# Interface mutations in a nanobody designed against an ArsR family regulator

The target is an ArsR family regulatory protein from Corynebacterium.

Target sequence: MQTVKAAALFKVLSDPTRLQLLYLVAENPERLCCVDLSEALAVSAPTVTHHMKKLADANLVTRHKRGKWAYYEIVNDEFARVHELIRTL

Starting nanobody, numbered sequentially along the chain: EVQLVESGGGLVQPGGSLTLSCAASGFTIGNYWSAWYRQAPGKKRELVAGISSSGRTRYMDSVKGRFTISRDNAKNSVYLQMNSLRAEDTAVYYCAAIIRDDYRARFYWGQGTLVTVSS

Here is the predicted structure of the unmutated complex.
């Protein structure tokens, strides 16, 4: 992985609230949406939407629409690249 | 140790009512978001109702007006009042809470209680 790409990924991961959101999405039954995540973490719904957009733009999660609700899934391949980078340090 | 223990499941006729209880231990449930989920055979687990630490509630569309989530902080418990039950409500019902600390936020689950709606 090029150092510029690796630095961009770590920058996306460098927010405590965004990391908490990632943990919930990784364990999540597919029914938690931004409103539920907002209530669970005591963070505003616009803030959750912002963080989830940052993660999606970095290809760390994918967004799925089901009716009027949006849900998120972890992109395992991208996290495998981060894991490999850390392992080789 | 964090535990959630559900009770109150059983067999009920269509149109009937049932109250599910979730007793929490090892943490103060009123400080966290908690919820009821359900899973019918062959289906994914789905959120039925949630309640925030401030008491704000949210329901899936198909249960609005029929189900009520509530919390009793003195008993450290969360409840689901289910009225006007239908066959489609047949599922294993799970109590859940999200507990956040400095390390991570994570789900805690009960073992589930079976609700069967059948004549």
């Amino acid at each position: 992985m090029q150092t510029v790409k690796a630095a961009a990924l770590f920058k996306v991961l460098s927010d405590p609230t965004r990391l908490q959101l990632l943990y919930l999405v990784a364990e999540n039954p597919e029914r938690l949406c931004c409103v539920d995540l907002s209530e669970a973490l005591a963070v505003s719904a616009p803030t959750v939407t912002h963080h989830m957009k940052k993660l999606a733009d970095a290809n760390l999660v994918t967004r799925h629409k089901r009716g009027k609700w949006a849900y998120y899934e972890i992109v395992n391949d991208e996290f495998a690249r981060v894991h490999e980078l850390i392992r080789t340090l | 140790e964090v535990q959630l223990v559900e009770s109150g499941g059983g067999l009920v006729q269509p149109g009937g009512s049932l109250t599910l209880s979730c007793a929490a231990s090892g943490f103060t449930i009123g400080n966290y978001w908690s919820a009821w989920y359900r899973q019918a055979p062959g289906k994914k687990r789905e959120l039925v109702a949630g309640i925030s630490s401030s008491g704000r509630t949210r329901y899936m569309d198909s249960v609005k007006g029929r189900f009520t989530i509530s919390r009793d902080n003195a008993k450290n418990s969360v409840y689901l009042q289910m009225n006007s039950l239908r066959a489609e409500d047949t599922a294993v019902y799970y109590c859940a809470a999200i507990i956040r600390d400095d390390y991570r936020a994570r789900f805690y689950w009960g073992q589930g209680t079976l609700v069967t709606v059948s004549s």

All structures and effects on binding described here come from computation, and none has been measured.

## CDR3 and the target surface around Gln20 and Leu24

The first candidate, Arg104Tyr in the binder's CDR3, leaves predicted affinity about unchanged. Arginine rests against target Tyr23 and forms a salt bridge with Glu27, whereas the uncharged tyrosine only grazes target Gln20. The salt bridge therefore seems dispensable in this setting, and the starting design remains the incumbent.

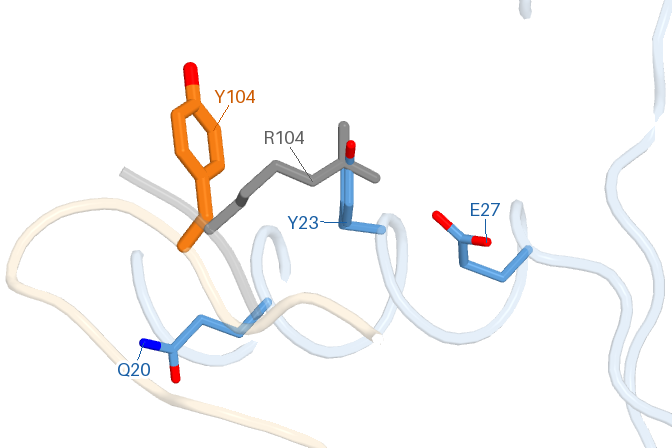
Arg104Tyr beside target Gln20, Tyr23 and Glu27, with the old side chain gray, the new one orange and target residues blue. Here and below, any dashes link polar atoms that lie close in one sampled model; the discussion ignores those that don't recur across predictions.

With Asp101Ser/Ala105Pro, also in CDR3, predicted affinity rises, and this candidate becomes the incumbent. Ser101 keeps the backbone hydrogen bond to target Gln20. Proline retains alanine's packing against target Gln20 and Leu24 and adds Tyr23 and Leu41. Elsewhere, the backbone of binder Tyr103 gains a hydrogen bond to target Gln20, while binder Arg100 and Phe107 lose hydrogen bonds. The proline ring may cover more nonpolar surface and stiffen the loop, although its effect cannot be separated from the serine's.

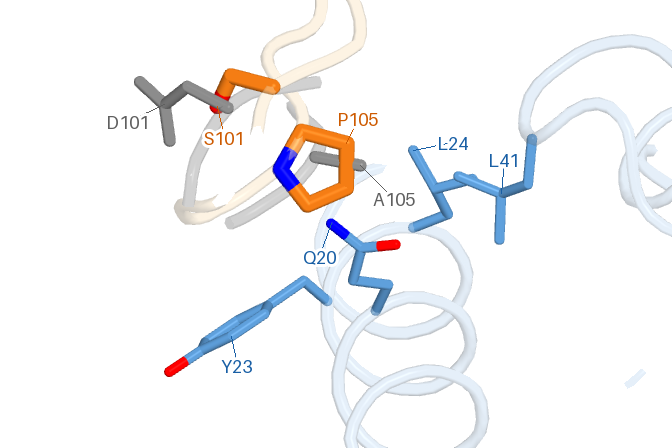
Ala105Pro and Asp101Ser with target Gln20, Tyr23, Leu24 and Leu41.

Phe107Leu, near the end of CDR3, is expected to help and is carried forward. Phenylalanine touches target Leu24, Glu27, Asn28 and Leu32, but leucine reaches only Asn28, so local packing does not explain the gain. The smaller side chain may let the framework settle differently: binder Tyr37 now lies against target Arg31 and hydrogen-bonds to its backbone, although binder Arg45 also comes near that like charge.

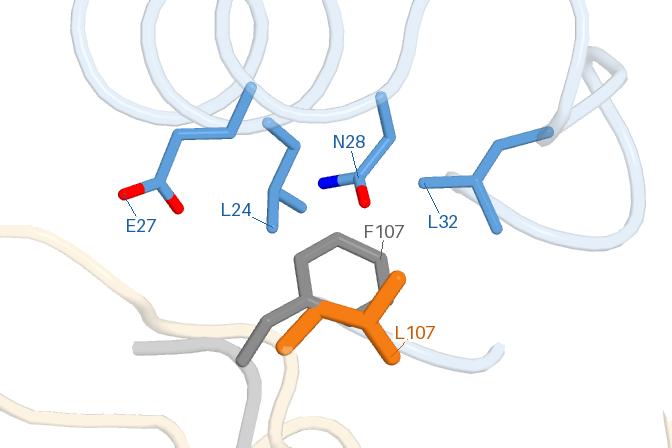
Phe107Leu with target Leu24, Glu27, Asn28 and Leu32.

## The patch around target Leu32 and Ala40

Ile98Thr, at the base of CDR3, is predicted to bind more weakly and is set aside. Isoleucine spans target Leu24, Leu32 and Ala40, while the smaller, polar threonine keeps only Ala40. Binder Trp33 and Arg100 also lose contacts with that alanine. This hydrophobic patch appears to need a nonpolar side chain large enough to bridge it.

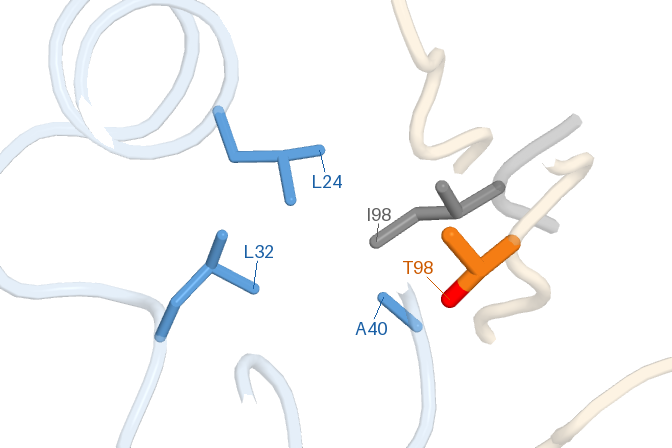
Ile98Thr with target Leu24, Leu32 and Ala40.

Trp33Tyr/Arg58Met/Ile98Leu alters each CDR, and predicted affinity falls sharply. In the incumbent, Trp33 covers target Leu32, Asp36, Glu39 and Ala40, sharing the patch with binder Ile98. Binder Arg58 lies against target Val35 and Trp69, pairs with Asp36 and hydrogen-bonds to Tyr71. The candidate cannot be placed reliably on the target, so its contacts are unknown. A smaller ring, a lost charge or altered branching could each contribute.

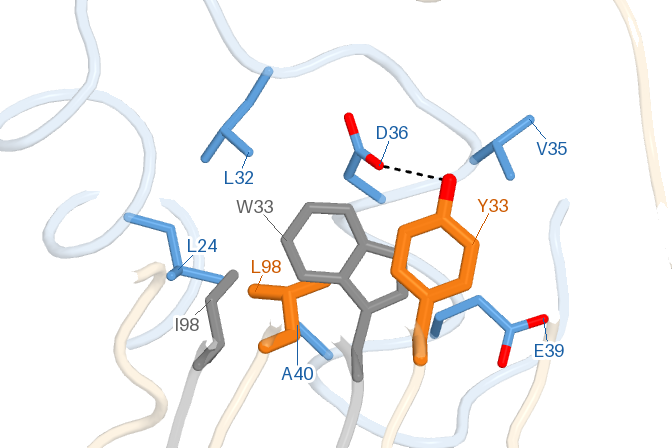
Trp33Tyr and Ile98Leu with target Leu24, Leu32, Val35, Asp36, Glu39 and Ala40.

Ile29Ser/Ser34Thr/Arg100Lys is predicted to bind more tightly and becomes the incumbent. Binder positions 29 and 34, in CDR1, make no lasting contact with the target before or after. In CDR3, Arg100 touches target Ala40 and Leu41 and hydrogen-bonds to the Ala40 backbone, whereas lysine keeps the positive charge and lies against Leu41 and Ala42. The salt bridge from binder Lys44 to target Glu30 disappears. These contacts give no clear reason for the gain, and no individual mutation can be credited.

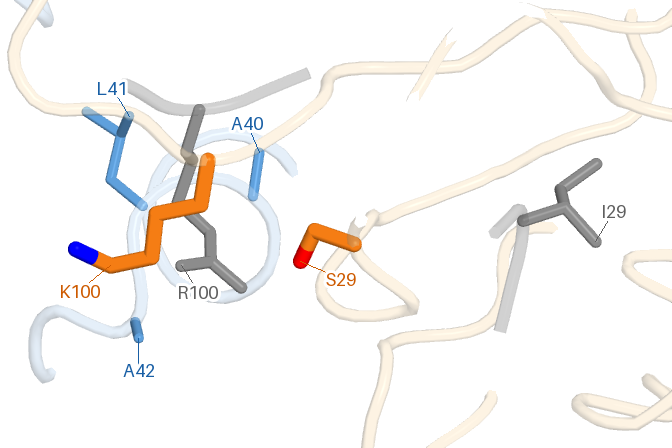
Arg100Lys and Ile29Ser, with target Ala40, Leu41 and Ala42.

## The loops along the target's helices

Arg58Gly/Arg104Lys/Arg106Lys is expected to hurt greatly. In the incumbent, Arg58 forms a salt bridge with target Asp36, and binder Arg104 and Arg106 both pair with target Glu27. No dependable complex emerges for the candidate. The lysines preserve charge while glycine removes an entire side chain, which makes position 58 a plausible, though unproven, source of the loss.

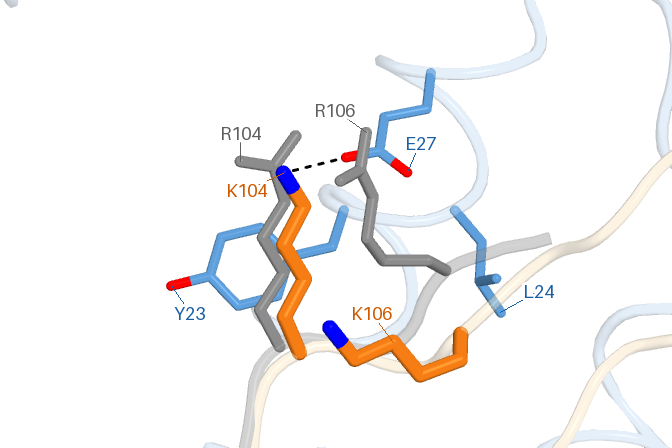
Arg104Lys and Arg106Lys with target Tyr23, Leu24 and Glu27.

Predicted affinity falls steeply with the single CDR3 mutation Pro105Phe. Proline sits against target Gln20, Tyr23 and Leu24 on one face of a helix. Phenylalanine touches target Gln20 and Leu41 and makes a backbone hydrogen bond to Gln20, but leaves Tyr23 and Leu24. Binder Lys100 also loses its packing, and Ser101 its hydrogen bond. The site seems to suit a compact residue, with a bulky ring disturbing the surrounding loop.

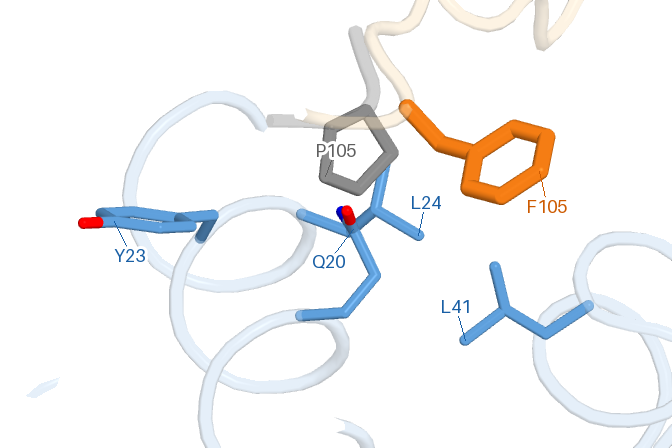
Pro105Phe with target Gln20, Tyr23, Leu24 and Leu41.

The candidate Trp33Phe/Ser101Thr is predicted to bind far more weakly. Its placement is too uncertain to assign contacts. Phenylalanine offers less surface than tryptophan for covering target Leu32, Asp36, Glu39 and Ala40, and threonine adds a branch beside the backbone that bonds to target Gln20. Either change could be responsible, conservative as both look.

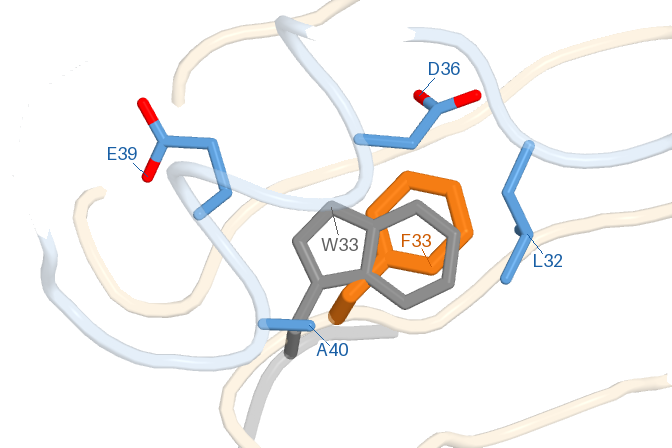
Trp33Phe with target Leu32, Asp36, Glu39 and Ala40.

For Ser52Asp/Arg106Ser/Leu107Thr, the fall in predicted affinity is large. In CDR2, Ser52 rests on target Glu39, which aspartate scarcely reaches, perhaps because the like charges repel. Binder Ser106 gives up arginine's salt bridge to target Glu27. Binder Thr107 stays against target Asn28 and gains hydrogen bonds to it and to Glu27. The framework gains polar contacts too, but binder Tyr37 leaves target Arg31 and binder Trp33 leaves target Leu32. The new interactions apparently do not make up for those lost.

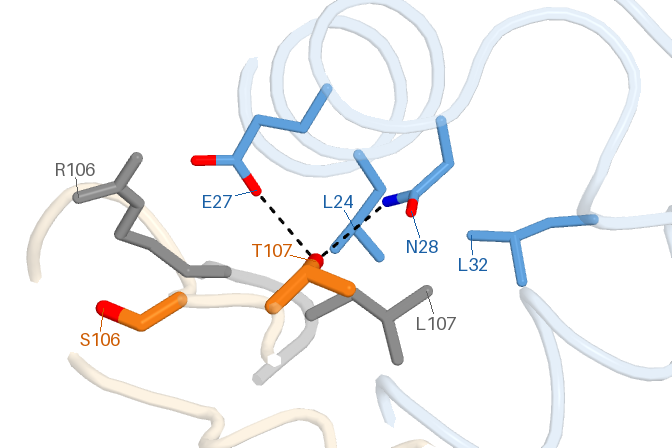
Leu107Thr and Arg106Ser with target Leu24, Glu27, Asn28 and Leu32.

## CDR2 and the target surface around Asp36 and Trp69

Tyr59Thr, alone in CDR2, is expected to hurt severely. Tyrosine only brushes target Trp69, and threonine has no persistent contact, so direct packing hardly accounts for the size of the effect. Salt bridges are lost elsewhere, from binder Asp61 to target Lys68 and from binder Arg104 to target Glu27. The tyrosine may therefore support the shape or orientation of the binding surface.

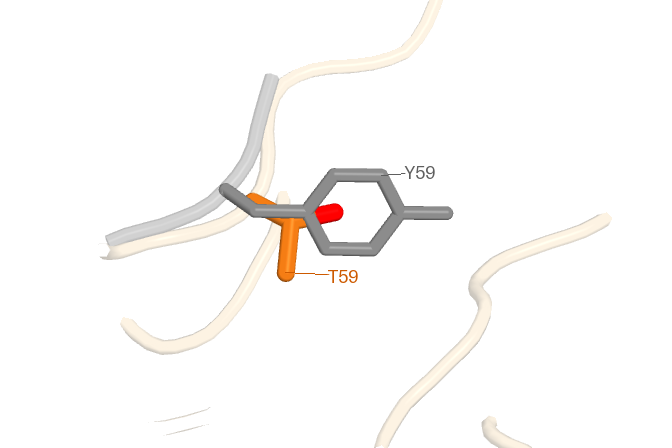
Tyr59Thr, with no target residue near enough to be drawn.

With Arg56His/Arg58Tyr/Lys100Phe, predicted affinity falls far below the incumbent's. The mutations replace the CDR2 arginines that pair with target Glu39 and Asp36, along with the lysine beside target Leu41 and Ala42. The model settles on no reliable arrangement, but removing positive charge opposite an acidic helix is a reasonable explanation.

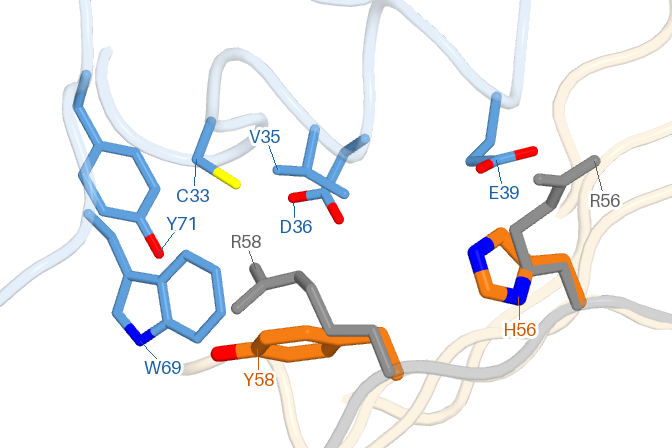
Arg58Tyr and Arg56His, overlaid on the earlier design's pose, with target Cys33, Val35, Asp36, Glu39, Trp69 and Tyr71.

Trp33Val/Arg56Asn/Lys100Phe is predicted to bind much more weakly, and its bound geometry is likewise unresolved. Valine lacks the broad ring that tryptophan lays across target Leu32 and the adjacent helix, and neutral asparagine cannot form arginine's salt bridge with target Glu39. Their effects cannot be separated from each other or from that of Lys100Phe.

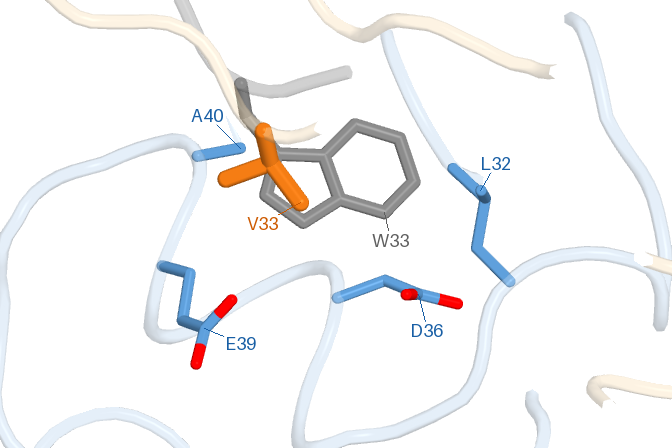
Trp33Val with target Leu32, Asp36, Glu39 and Ala40.

## CDR2 and CDR3 together

Arg58Lys/Ile98Asn brings a large fall in predicted affinity, with no trustworthy complex to inspect. Asparagine places a polar amide where isoleucine meets target Leu24, Leu32 and Ala40, a likely liability given the result for Ile98Thr. Lysine retains a charge for target Asp36 but lacks arginine's flat guanidinium group. Whether it would be tolerated alone is unknown.

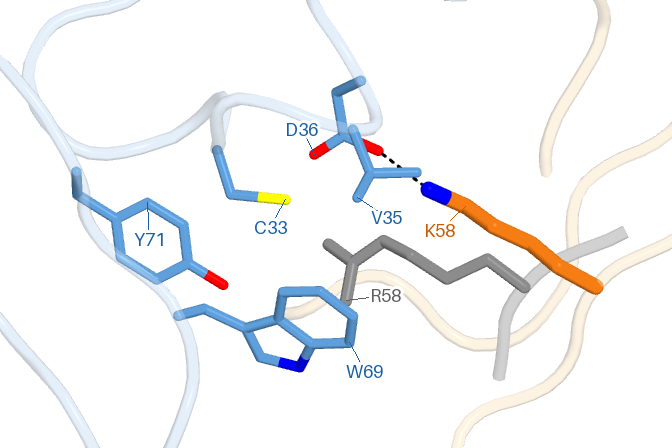
Arg58Lys with target Cys33, Val35, Asp36, Trp69 and Tyr71.

The pair Tyr59Val/Arg104Trp is expected to hurt greatly. Valine loses the tyrosine's light contact with target Trp69. Tryptophan lies against target Leu19 and Tyr23 but forfeits the salt bridge to Glu27, and binder Arg106 loses its bridge as well. Because Arg104Tyr is neutral in the starting design and Tyr59Thr is damaging alone, position 59 may account for much of the loss.

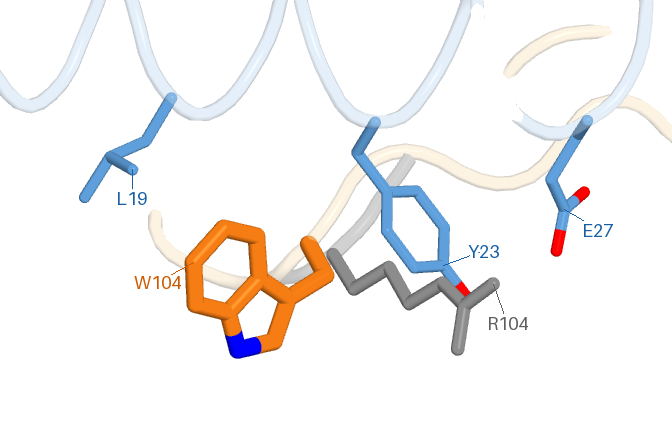
Arg104Trp with target Leu19, Tyr23 and Glu27.

Lys100Phe/Tyr103Phe/Arg106Lys, all within CDR3, is predicted to bind far more weakly. In the incumbent these positions respectively touch target Leu41 and Ala42, bond through the backbone to Gln20, and pair with Glu27. The candidate's own contacts cannot be established. Lys100Phe recurs among the heavy losses, but always in company, so its role remains uncertain.

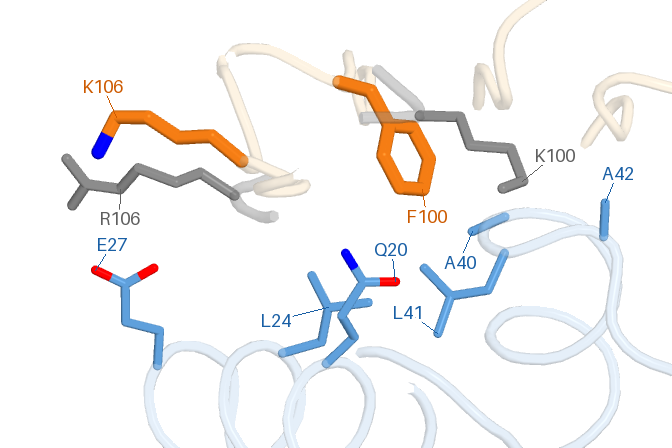
Lys100Phe and Arg106Lys, overlaid on the earlier design's pose, with target Gln20, Leu24, Glu27, Ala40, Leu41 and Ala42.

With Arg58Met/Ile98Leu/Ser101Thr, predicted affinity falls sharply, and no well-defined binding mode is found. Methionine could offer nonpolar surface to target Val35 and Trp69 but has no charge for Asp36. Leucine changes the shape presented to the hydrophobic patch, and threonine may alter the loop near target Gln20. Each also occurs in an earlier weakened candidate, and none is tested alone.

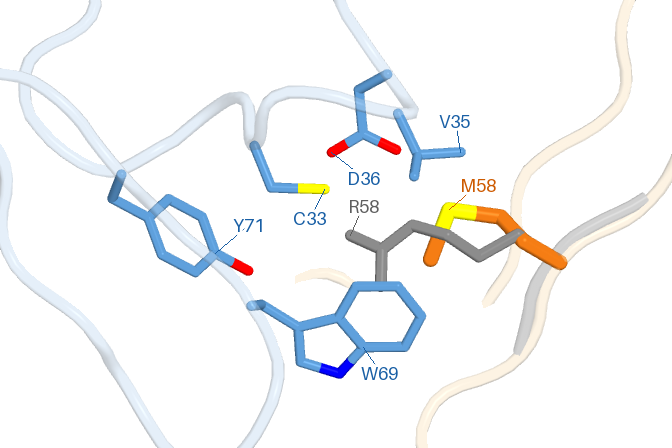
Arg58Met, overlaid on the earlier design's pose, with target Cys33, Val35, Asp36, Trp69 and Tyr71.

## The interface as a whole

The best design carries Ile29Ser/Ser34Thr/Arg100Lys/Asp101Ser/Ala105Pro/Phe107Leu. It is predicted to bind far more tightly than the starting nanobody, and its interface is modelled with confidence.

Final sequence: EVQLVESGGGLVQPGGSLTLSCAASGFTSGNYWTAWYRQAPGKKRELVAGISSSGRTRYMDSVKGRFTISRDNAKNSVYLQMNSLRAEDTAVYYCAAIIKSDYRPRLYWGQGTLVTVSS

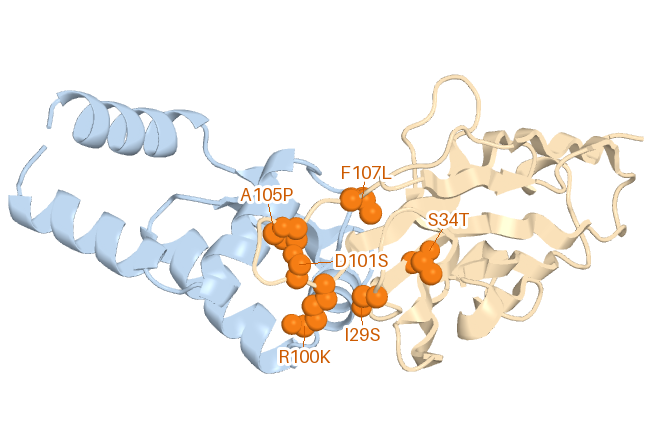
The final complex, with the target pale blue, the binder pale orange and side chains that differ from the start as orange spheres.

The predictions favor a binder with a closely fitted nonpolar center. It has a broad tryptophan at position 33 over target Leu32 and Ala40, isoleucine at 98 bridging those residues and Leu24, and a compact proline at 105 against target Tyr23 and Leu24. Nearby, the backbones of binder Ser101 and Tyr103 hold target Gln20, binder Lys100 lies along target Leu41 and Ala42, and leucine is preferred to phenylalanine at binder position 107.

Around this center, the favored design matches the target's charges. Binder Arg56 meets target Glu39, Arg58 meets Asp36, Arg104 and Arg106 meet Glu27, and Asp61 meets Lys68. Support for the arginines comes from combined mutations, and position 104 tolerates tyrosine in the starting design. Binder Tyr59 is worth keeping despite its slight contact.

The predictions argue most directly against a small polar residue at binder position 98, a bulky ring at 105 and trimming Tyr59. With less certainty about the individual causes, they also disfavor shrinking Trp33, removing the CDR2 arginines, placing phenylalanine at 100 and setting an acidic side chain at 52, opposite target Glu39.